Side-chain edits in a minibinder against hypoxanthine phosphoribosyltransferase

The surface covered by this binder runs from one face of a helix across the edge of a strand to the neighbouring loops, and mixes hydrophobic side chains with exposed backbone and charged groups. It belongs to hypoxanthine phosphoribosyltransferase, a purine salvage enzyme, from Verrucomicrobiota. The binder was a 69-residue miniprotein that met it mainly through its first and third helices. All structures and binding effects here were computed rather than measured, so they may be mistaken.

Target sequence: MAIFPKQPTIEVDLERILLTNEQIQTRLKELGATITAYYRQRDVNTITLVCITNGSIVFVADLMRYFDMHVRLDSMRISSYLEGTSASRKPQLAADISLDIRNEHVLVLDDILDTGHTLTKVLDVLGGKAPASVEVCVLLDKKERREVPIQANFVGFEIPNAFVVGYGLDFDQKYRNLACIGVLKH

Starting binder: MSSSYSSQYLAYELAMAEVIAGGLERLDEGAERLRERIRQDPDLDEGYKRFALSRLESNVEMYRASQAQ

In silico complex, binder last:
Amino acid sequence: MAIFPKQPTIEVDLERILLTNEQIQTRLKELGATITAYYRQRDVNTITLVCITNGSIVFVADLMRYFDMHVRLDSMRISSYLEGTSASRKPQLAADISLDIRNEHVLVLDDILDTGHTLTKVLDVLGGKAPASVEVCVLLDKKERREVPIQANFVGFEIPNAFVVGYGLDFDQKYRNLACIGVLKH
Amino acid sequence: MSSSYSSQYLAYELAMAEVIAGGLERLDEGAERLRERIRQDPDLDEGYKRFALSRLESNVEMYRASQAQ
């Protein structure tokens, strides 16, 4: 039985743990079975995973090993910044996938869905590549933050409007290596 | 509202959300109207139409599943 070591040096910065690693792993097992069954019912035996980096790295590494099917793995990076005279953030493709996904079944994997702007951009980019299908899986769904009415097909956990770190999610590029997901202290 | 960072897909995602908002009773009618809008869109190539239709069916299926309780 694998046991993650305690990480007291960085856990001290957490107000509370929202999801333990044990809770995450239990849910990923369920999610992996659900996703496998979904594609099998459609006679799909190979899927291409598109990992939205960097936040989904830990999530994808764990989840994909629960898939009982052939997978191909690729990644895409979306960044956001202010542009022109607008104060609004604009998602921008920073690094595109390298695999040919024409007529392939694609599963997008992202760590958190909050406003929906990143996933809208991802779906638009992938749609221009003529895939057979695109489905979306997120570890965390933060529905209260939604600005675009996009929904994920598969959701690990619905969470409240709290700022979370760990399990690949960062603040200022820190905390990605927490084994849990927690809420930062003020 | 501006769609300067999103192309055609944002417009179709909003339309899919409207189909869902009409509820289960109106789902079939709304989905069929959106399918025809996608099929007839002169600005979309066939690959993009296939993608958009697949996304519509996935959203409809997901909504039906959420209502089966």

Each mutant was made from the best design so far, called the template, and compared with it. Edited positions always belong to the binder.

The first mutant combined A to H at position 17 with Y to A at position 48. A17, on helix 1, lay against the target's P149, while Y48, on helix 3, hydrogen bonded to the target's D124 and covered G127 and G128. The pair was predicted to destabilize the complex severely, and no reliable binding arrangement emerged. Glycines leave a flat stretch of helix that suits an aromatic ring, so alanine may have left it bare, or histidine may have crowded the proline. Neither edit was kept.

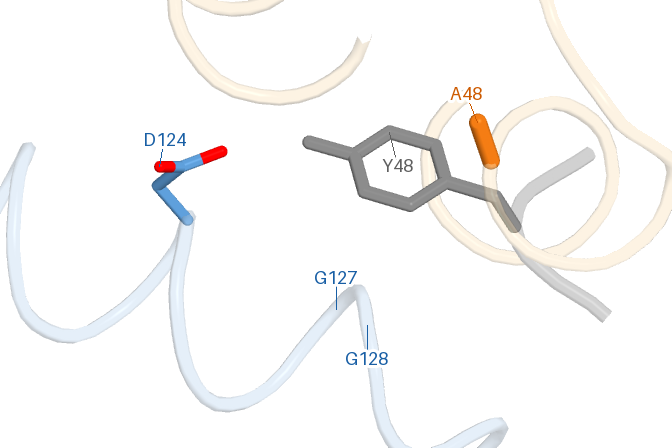
Y to A at position 48 beside target D124, G127 and G128, with the old side chain gray, the new one orange and target residues blue. Dashes in these pictures mark polar contacts in a single prediction; the text goes by what most predictions agree on, which may be fewer bonds.

Next came F to N at position 51, on helix 3, where the phenylalanine sat among the target's L123, G127, P131 and V134. Predicted affinity fell steeply, and the binder could not be placed with confidence. Those neighbours form a nonpolar hollow, which a small polar amide would probably fill poorly.

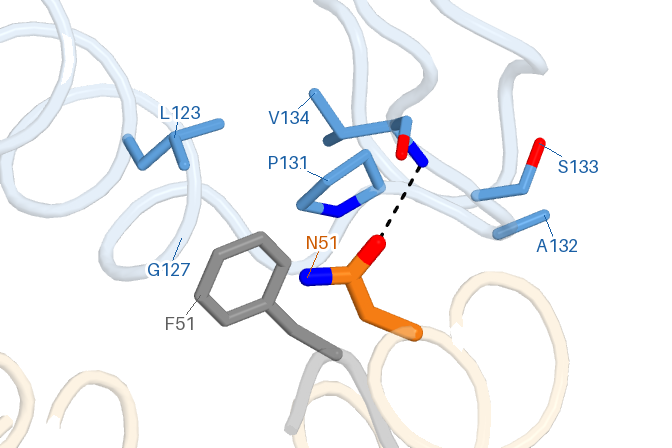
F to N at position 51, with target L123, G127, P131 and V134 among the residues drawn.

Another mutant changed F to Y at position 51, adding a hydroxyl to the ring in that same hollow. This was expected to hurt badly, again leaving the placement uncertain. Aromatic character alone was apparently not enough, and the hydroxyl may have lacked both room and a hydrogen-bonding partner.

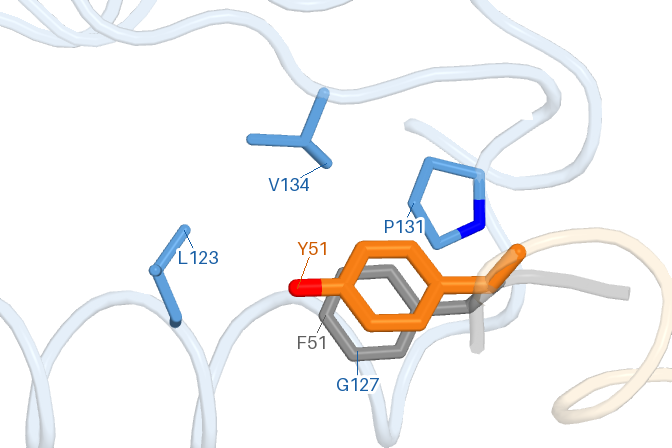
F to Y at position 51 amid target L123, G127, P131 and V134.

Farther along helix 3, M to H at position 62 replaced a methionine resting against the target's A152 and N153. Predicted affinity fell. The histidine still touched N153 and hydrogen bonded to its backbone, but the A152 contact disappeared, as did the salt bridge from binder R55 to target E135. The new bond probably did not repay those losses, and methionine stayed.

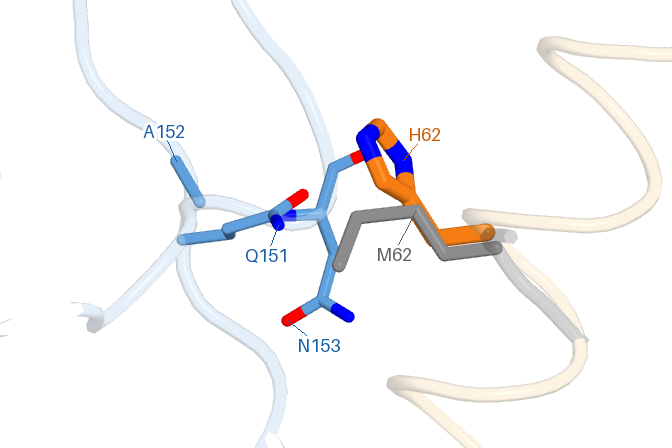
M to H at position 62 near target Q151, A152 and N153.

F to Y at position 51 was then paired with S to D at position 58. F51 occupied its hollow, and S58 hydrogen bonded to the target's E135 and N153. The mutant was predicted to be strongly destabilizing and gave no trustworthy arrangement. Aspartate beside E135 could be repulsive, but tyrosine had done similar damage alone, so all this showed about D58 was that it offered no rescue.

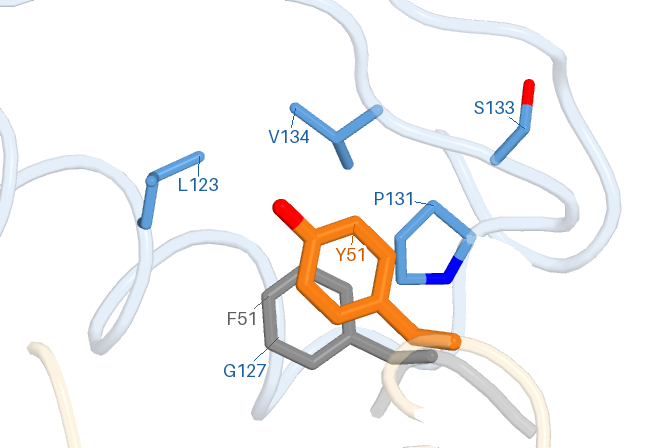
F to Y at position 51, with the mutant laid onto the earlier design's pose near target L123, G127, P131, S133 and V134.

On helix 1, L to W at position 14 enlarged a side chain that leaned on the target's P149. This was predicted to stabilize the complex, and the mutant became the template. Tryptophan kept the same partner, while binder E13 gained a hydrogen bond and close contact with target T120. Aromatic rings often stack well on proline, so the broad indole plausibly covered P149 better and helped seat the helix.

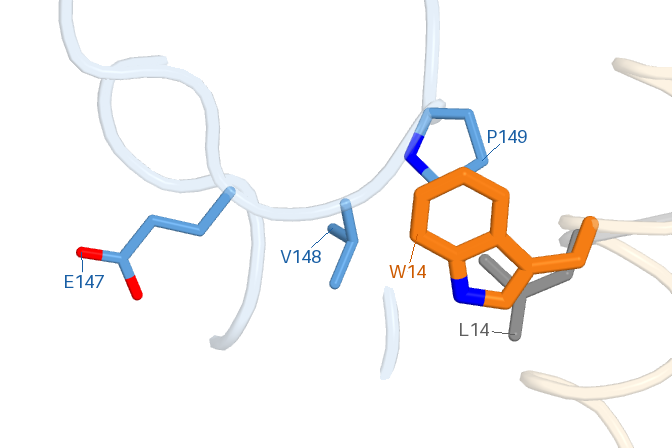
L to W at position 14 beside target E147, V148 and P149.

The next mutant carried L to E at position 10 and E to L at position 13. L10 had touched the target's T120 and V148, and E13 had hydrogen bonded to T120 while lying against it, P149 and I150. Predicted affinity rose, and both edits entered the template. E10 only grazed the old partners, whereas L13 kept the glutamate's neighbours without the hydrogen bond. Binder S7 now reached target D124, Y9 made a backbone hydrogen bond with D124, and S54 bonded to the backbone of target A132. Leucine likely suited this mostly nonpolar patch better than a carboxylate, though the gain belonged to the pair.

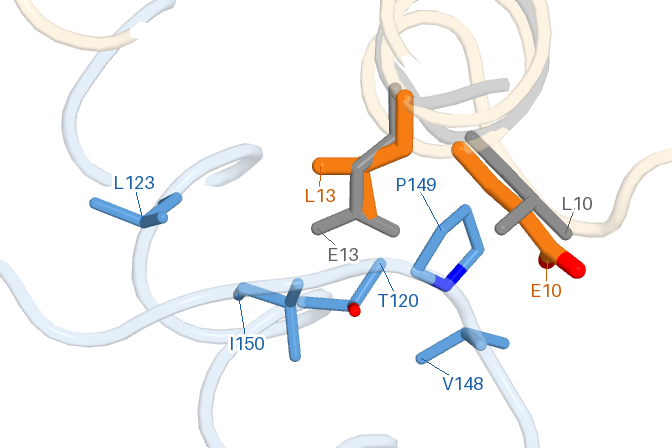
L to E at position 10 and E to L at position 13, facing target T120, L123, V148, P149 and I150.

Y to N at position 48 came together with E to S at position 61. The tyrosine had spanned target D124, G127 and G128, and the glutamate had formed a salt bridge with target R42. A large drop in predicted affinity followed. N48 merely brushed the glycines, S61 had no lasting partner, and binder S7 and Y9 lost hold of D124. Both replacements were probably too short to do the original jobs, but their shares of the loss could not be separated.

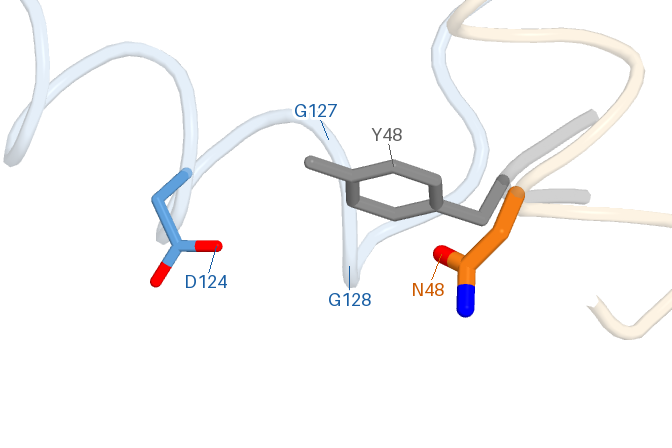
Y to N at position 48 next to target D124, G127 and G128.

Another pair was R to Q at position 50, where arginine hydrogen bonded to the target's N103, and M to K at position 62, where methionine touched N153. These were expected to hurt. Q50 bonded to the backbone of target P131 instead, K62 stayed against N153, and the Y9 bond to D124 and the S54 bond to A132 vanished. Glutamine may have lacked the reach for N103, or position 62 may prefer a nonpolar side chain, as the histidine result also suggested.

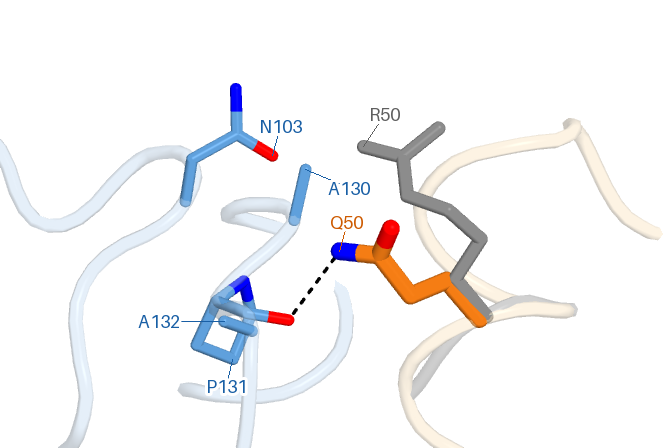
R to Q at position 50 near target N103, A130, P131 and A132.

Y to H at position 9 was tried with S to G at position 54. Y9 had lain across the target's T120, L123 and D124, with its backbone hydrogen bond to D124, and S54 had bonded to the A132 backbone. The combination was predicted to destabilize the complex. H9 retained only its contact with L123 and D124, and G54 made no persistent contact. Binder R50 and M62 picked up interactions, but S7, F51 and R55 each lost some. A smaller ring, a missing hydroxyl and glycine's tendency to loosen helices were all plausible causes.

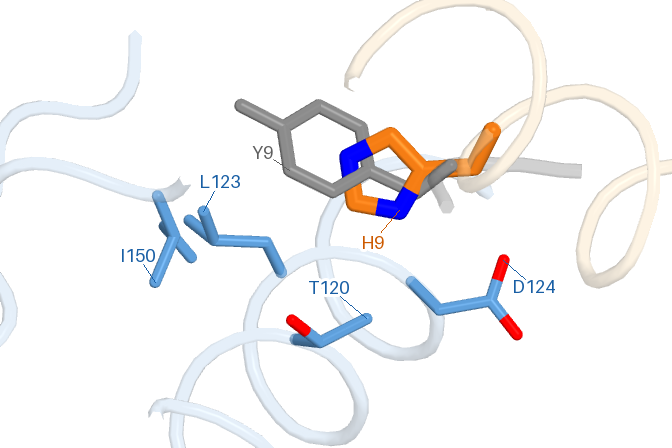
Y to H at position 9 beside target T120, L123, D124 and I150.

F to W at position 51 put a larger ring in place of the phenylalanine enclosed by target L123, G127, P131 and V134. Predicted affinity fell sharply. Tryptophan touched the same residues, and only binder R55's contact with the V134 side of the hollow loosened, so the contacts hardly explained a loss this large. Taken with asparagine and tyrosine, it suggested a site closely matched to phenylalanine in both size and polarity.

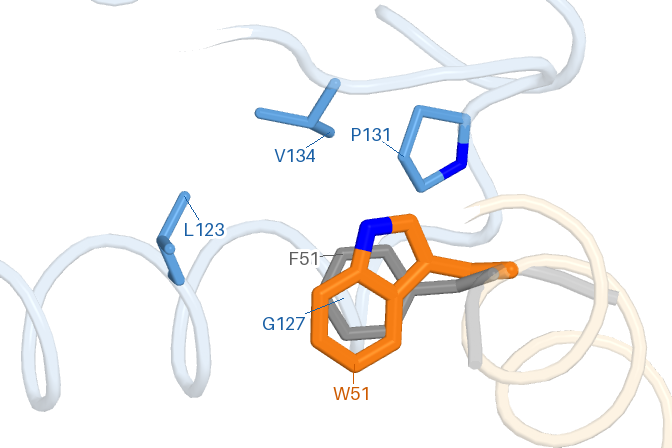
F to W at position 51 amid target L123, G127, P131 and V134.

The following mutant had Q to P at position 8 and N to R at position 59. Q8 only skimmed target D124, and N59 had no regular partner. Predicted affinity was essentially unchanged, so the template stood. P8 skimmed D124 in turn, and R59 just reached target Q151. The Y9 bond to D124, the S54 bond to A132 and the F51 contact with P131 dropped out without an evident net cost. Both edited positions were peripheral, which may explain the tolerance.

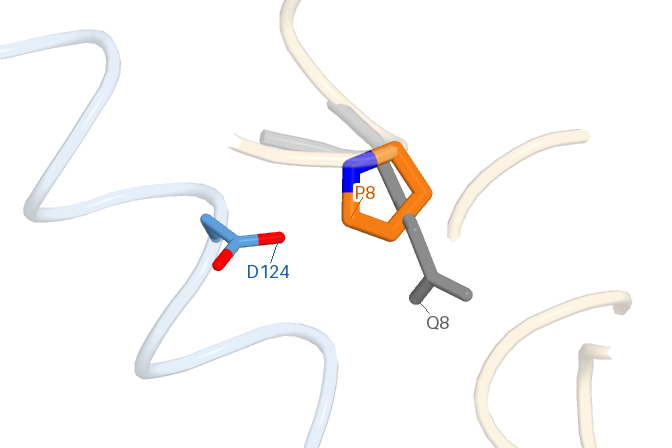
Q to P at position 8 near target D124.

L to E at position 13 and W to L at position 14 restored the starting residues while leaving E10 in place. L13 had been against the target's T120, P149 and I150, and W14 against P149. This was expected to hurt a great deal. E13 hydrogen bonded to T120 and even added V148 to its neighbours, and L14 still met P149, but the S7 and Y9 links to D124 and the S54 bond were lost. E10 was evidently not sufficient by itself, and hydrophobic coverage here seemed to matter more than a bond to T120.

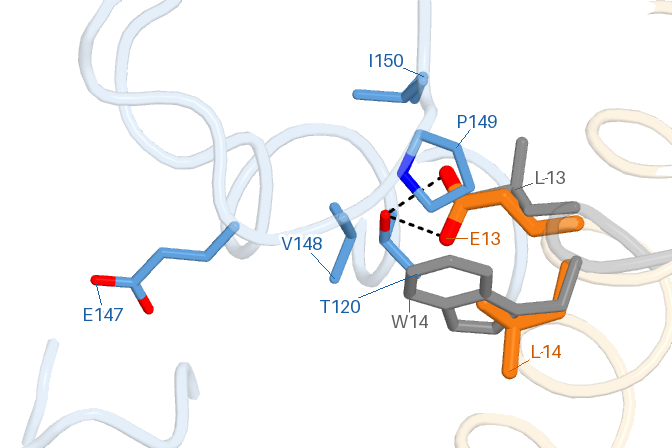
L to E at position 13 and W to L at position 14, with target T120, E147, V148, P149 and I150.

Then came Y to E at position 9 with S to Q at position 54, replacing the ring over target T120, L123 and D124 and the hydroxyl bonded to A132. The complex was predicted to be far less stable. E9 kept the same neighbours without the backbone hydrogen bond. Q54 touched target S133 and bonded to E135 and the V134 backbone, while binder S7, Y48 and F51 lost contact with D124, G128 and P131, respectively. A carboxylate beside D124 may have been repelled, or the longer glutamine may have nudged helix 3 out of place.

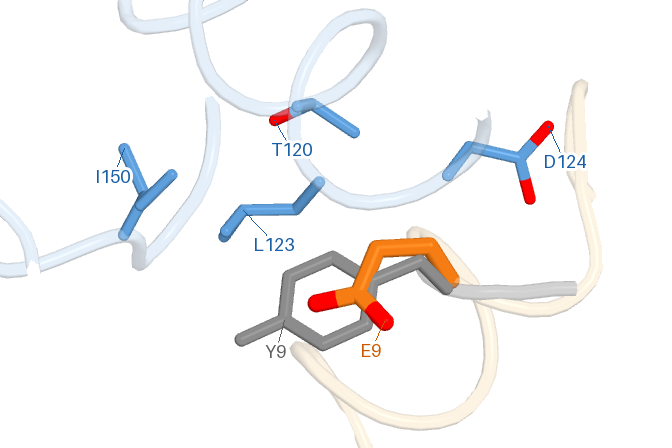
Y to E at position 9 beside target T120, L123, D124 and I150.

Q to P at position 8 appeared again, now with E to D at position 46. Q8 had only fleeting contact with target D124, and E46 had no consistent contact at all. The pair was expected to help, and this mutant became the template. P8 remained marginal and D46 still had no partner, so the contacts did not explain the gain. Proline can favor the start of a helix, but its earlier pairing had been neutral, and neither edit was tested alone.

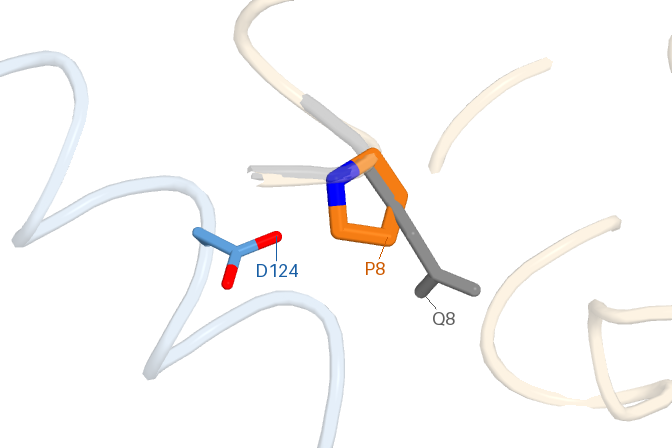
Q to P at position 8 alongside target D124.

E to M at position 10 was combined with L to A at position 13. E10 had lightly touched target T120 and V148, while L13 by now covered T120, V148, P149 and I150. Predicted affinity dropped steeply. M10 settled against T120 and V148, but A13 scarcely reached P149 and I150. Binder Y9 traded T120 for I150, and R55 lost its close fit against V134. Alanine probably left a gap that a hydrophobic residue one turn away could not fill, although methionine's own effect was not isolated.

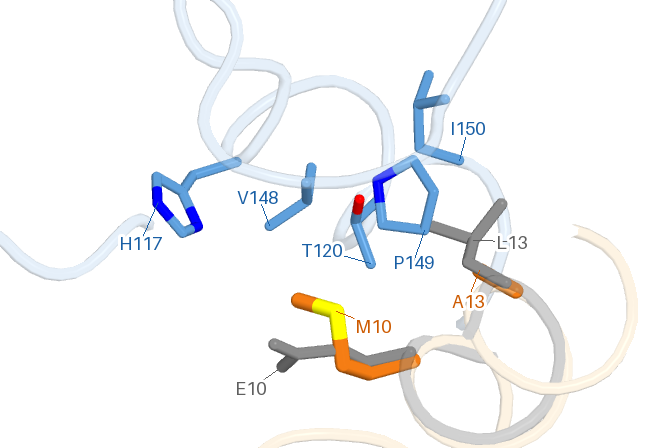
E to M at position 10 and L to A at position 13, with target H117, T120, V148, P149 and I150.

The best design overall therefore carried Q to P at position 8, L to E at position 10, E to L at position 13, L to W at position 14 and E to D at position 46. Its predicted affinity was far above that of the starting binder, and its interface was modelled with confidence.

Final binder: MSSSYSSPYEAYLWAMAEVIAGGLERLDEGAERLRERIRQDPDLDDGYKRFALSRLESNVEMYRASQAQ

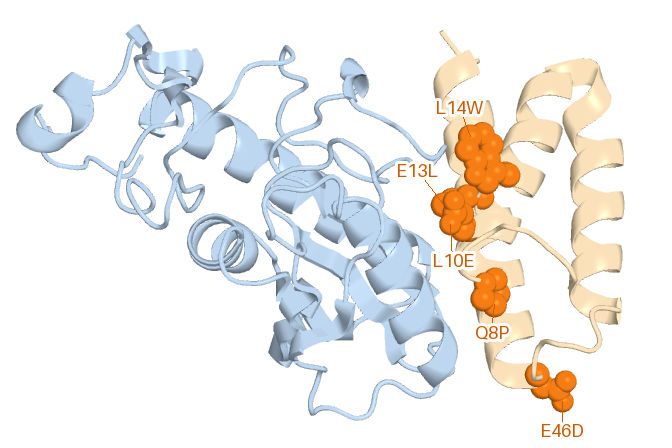
The whole final complex, with the target pale blue, the binder pale orange and side chains that differ from the start as orange spheres.

For this target, the predictions favored phenylalanine at binder position 51 in the hollow formed by L123, G127, P131 and V134, and tryptophan at position 14 against P149. Those preferences rested on single edits, as did methionine over histidine at position 62. Paired edits pointed to leucine at position 13 over the target's T120 and V148 to I150, and to tyrosines at positions 9 and 48 along the helix bearing D124. Around these, the favored design kept a small A17 against P149 and a polar network on helix 3, with R50 reaching target N103, S54 the A132 backbone, R55 and S58 both E135 and N153, and E61 pairing with R42.

The predictions argued against making position 51 larger or more polar and, less directly, against shrinking or charging positions 9 and 13 or shortening position 48. They also gave little reason to trade a good nonpolar fit for an extra hydrogen bond, since several mutants that gained one were expected to bind more weakly.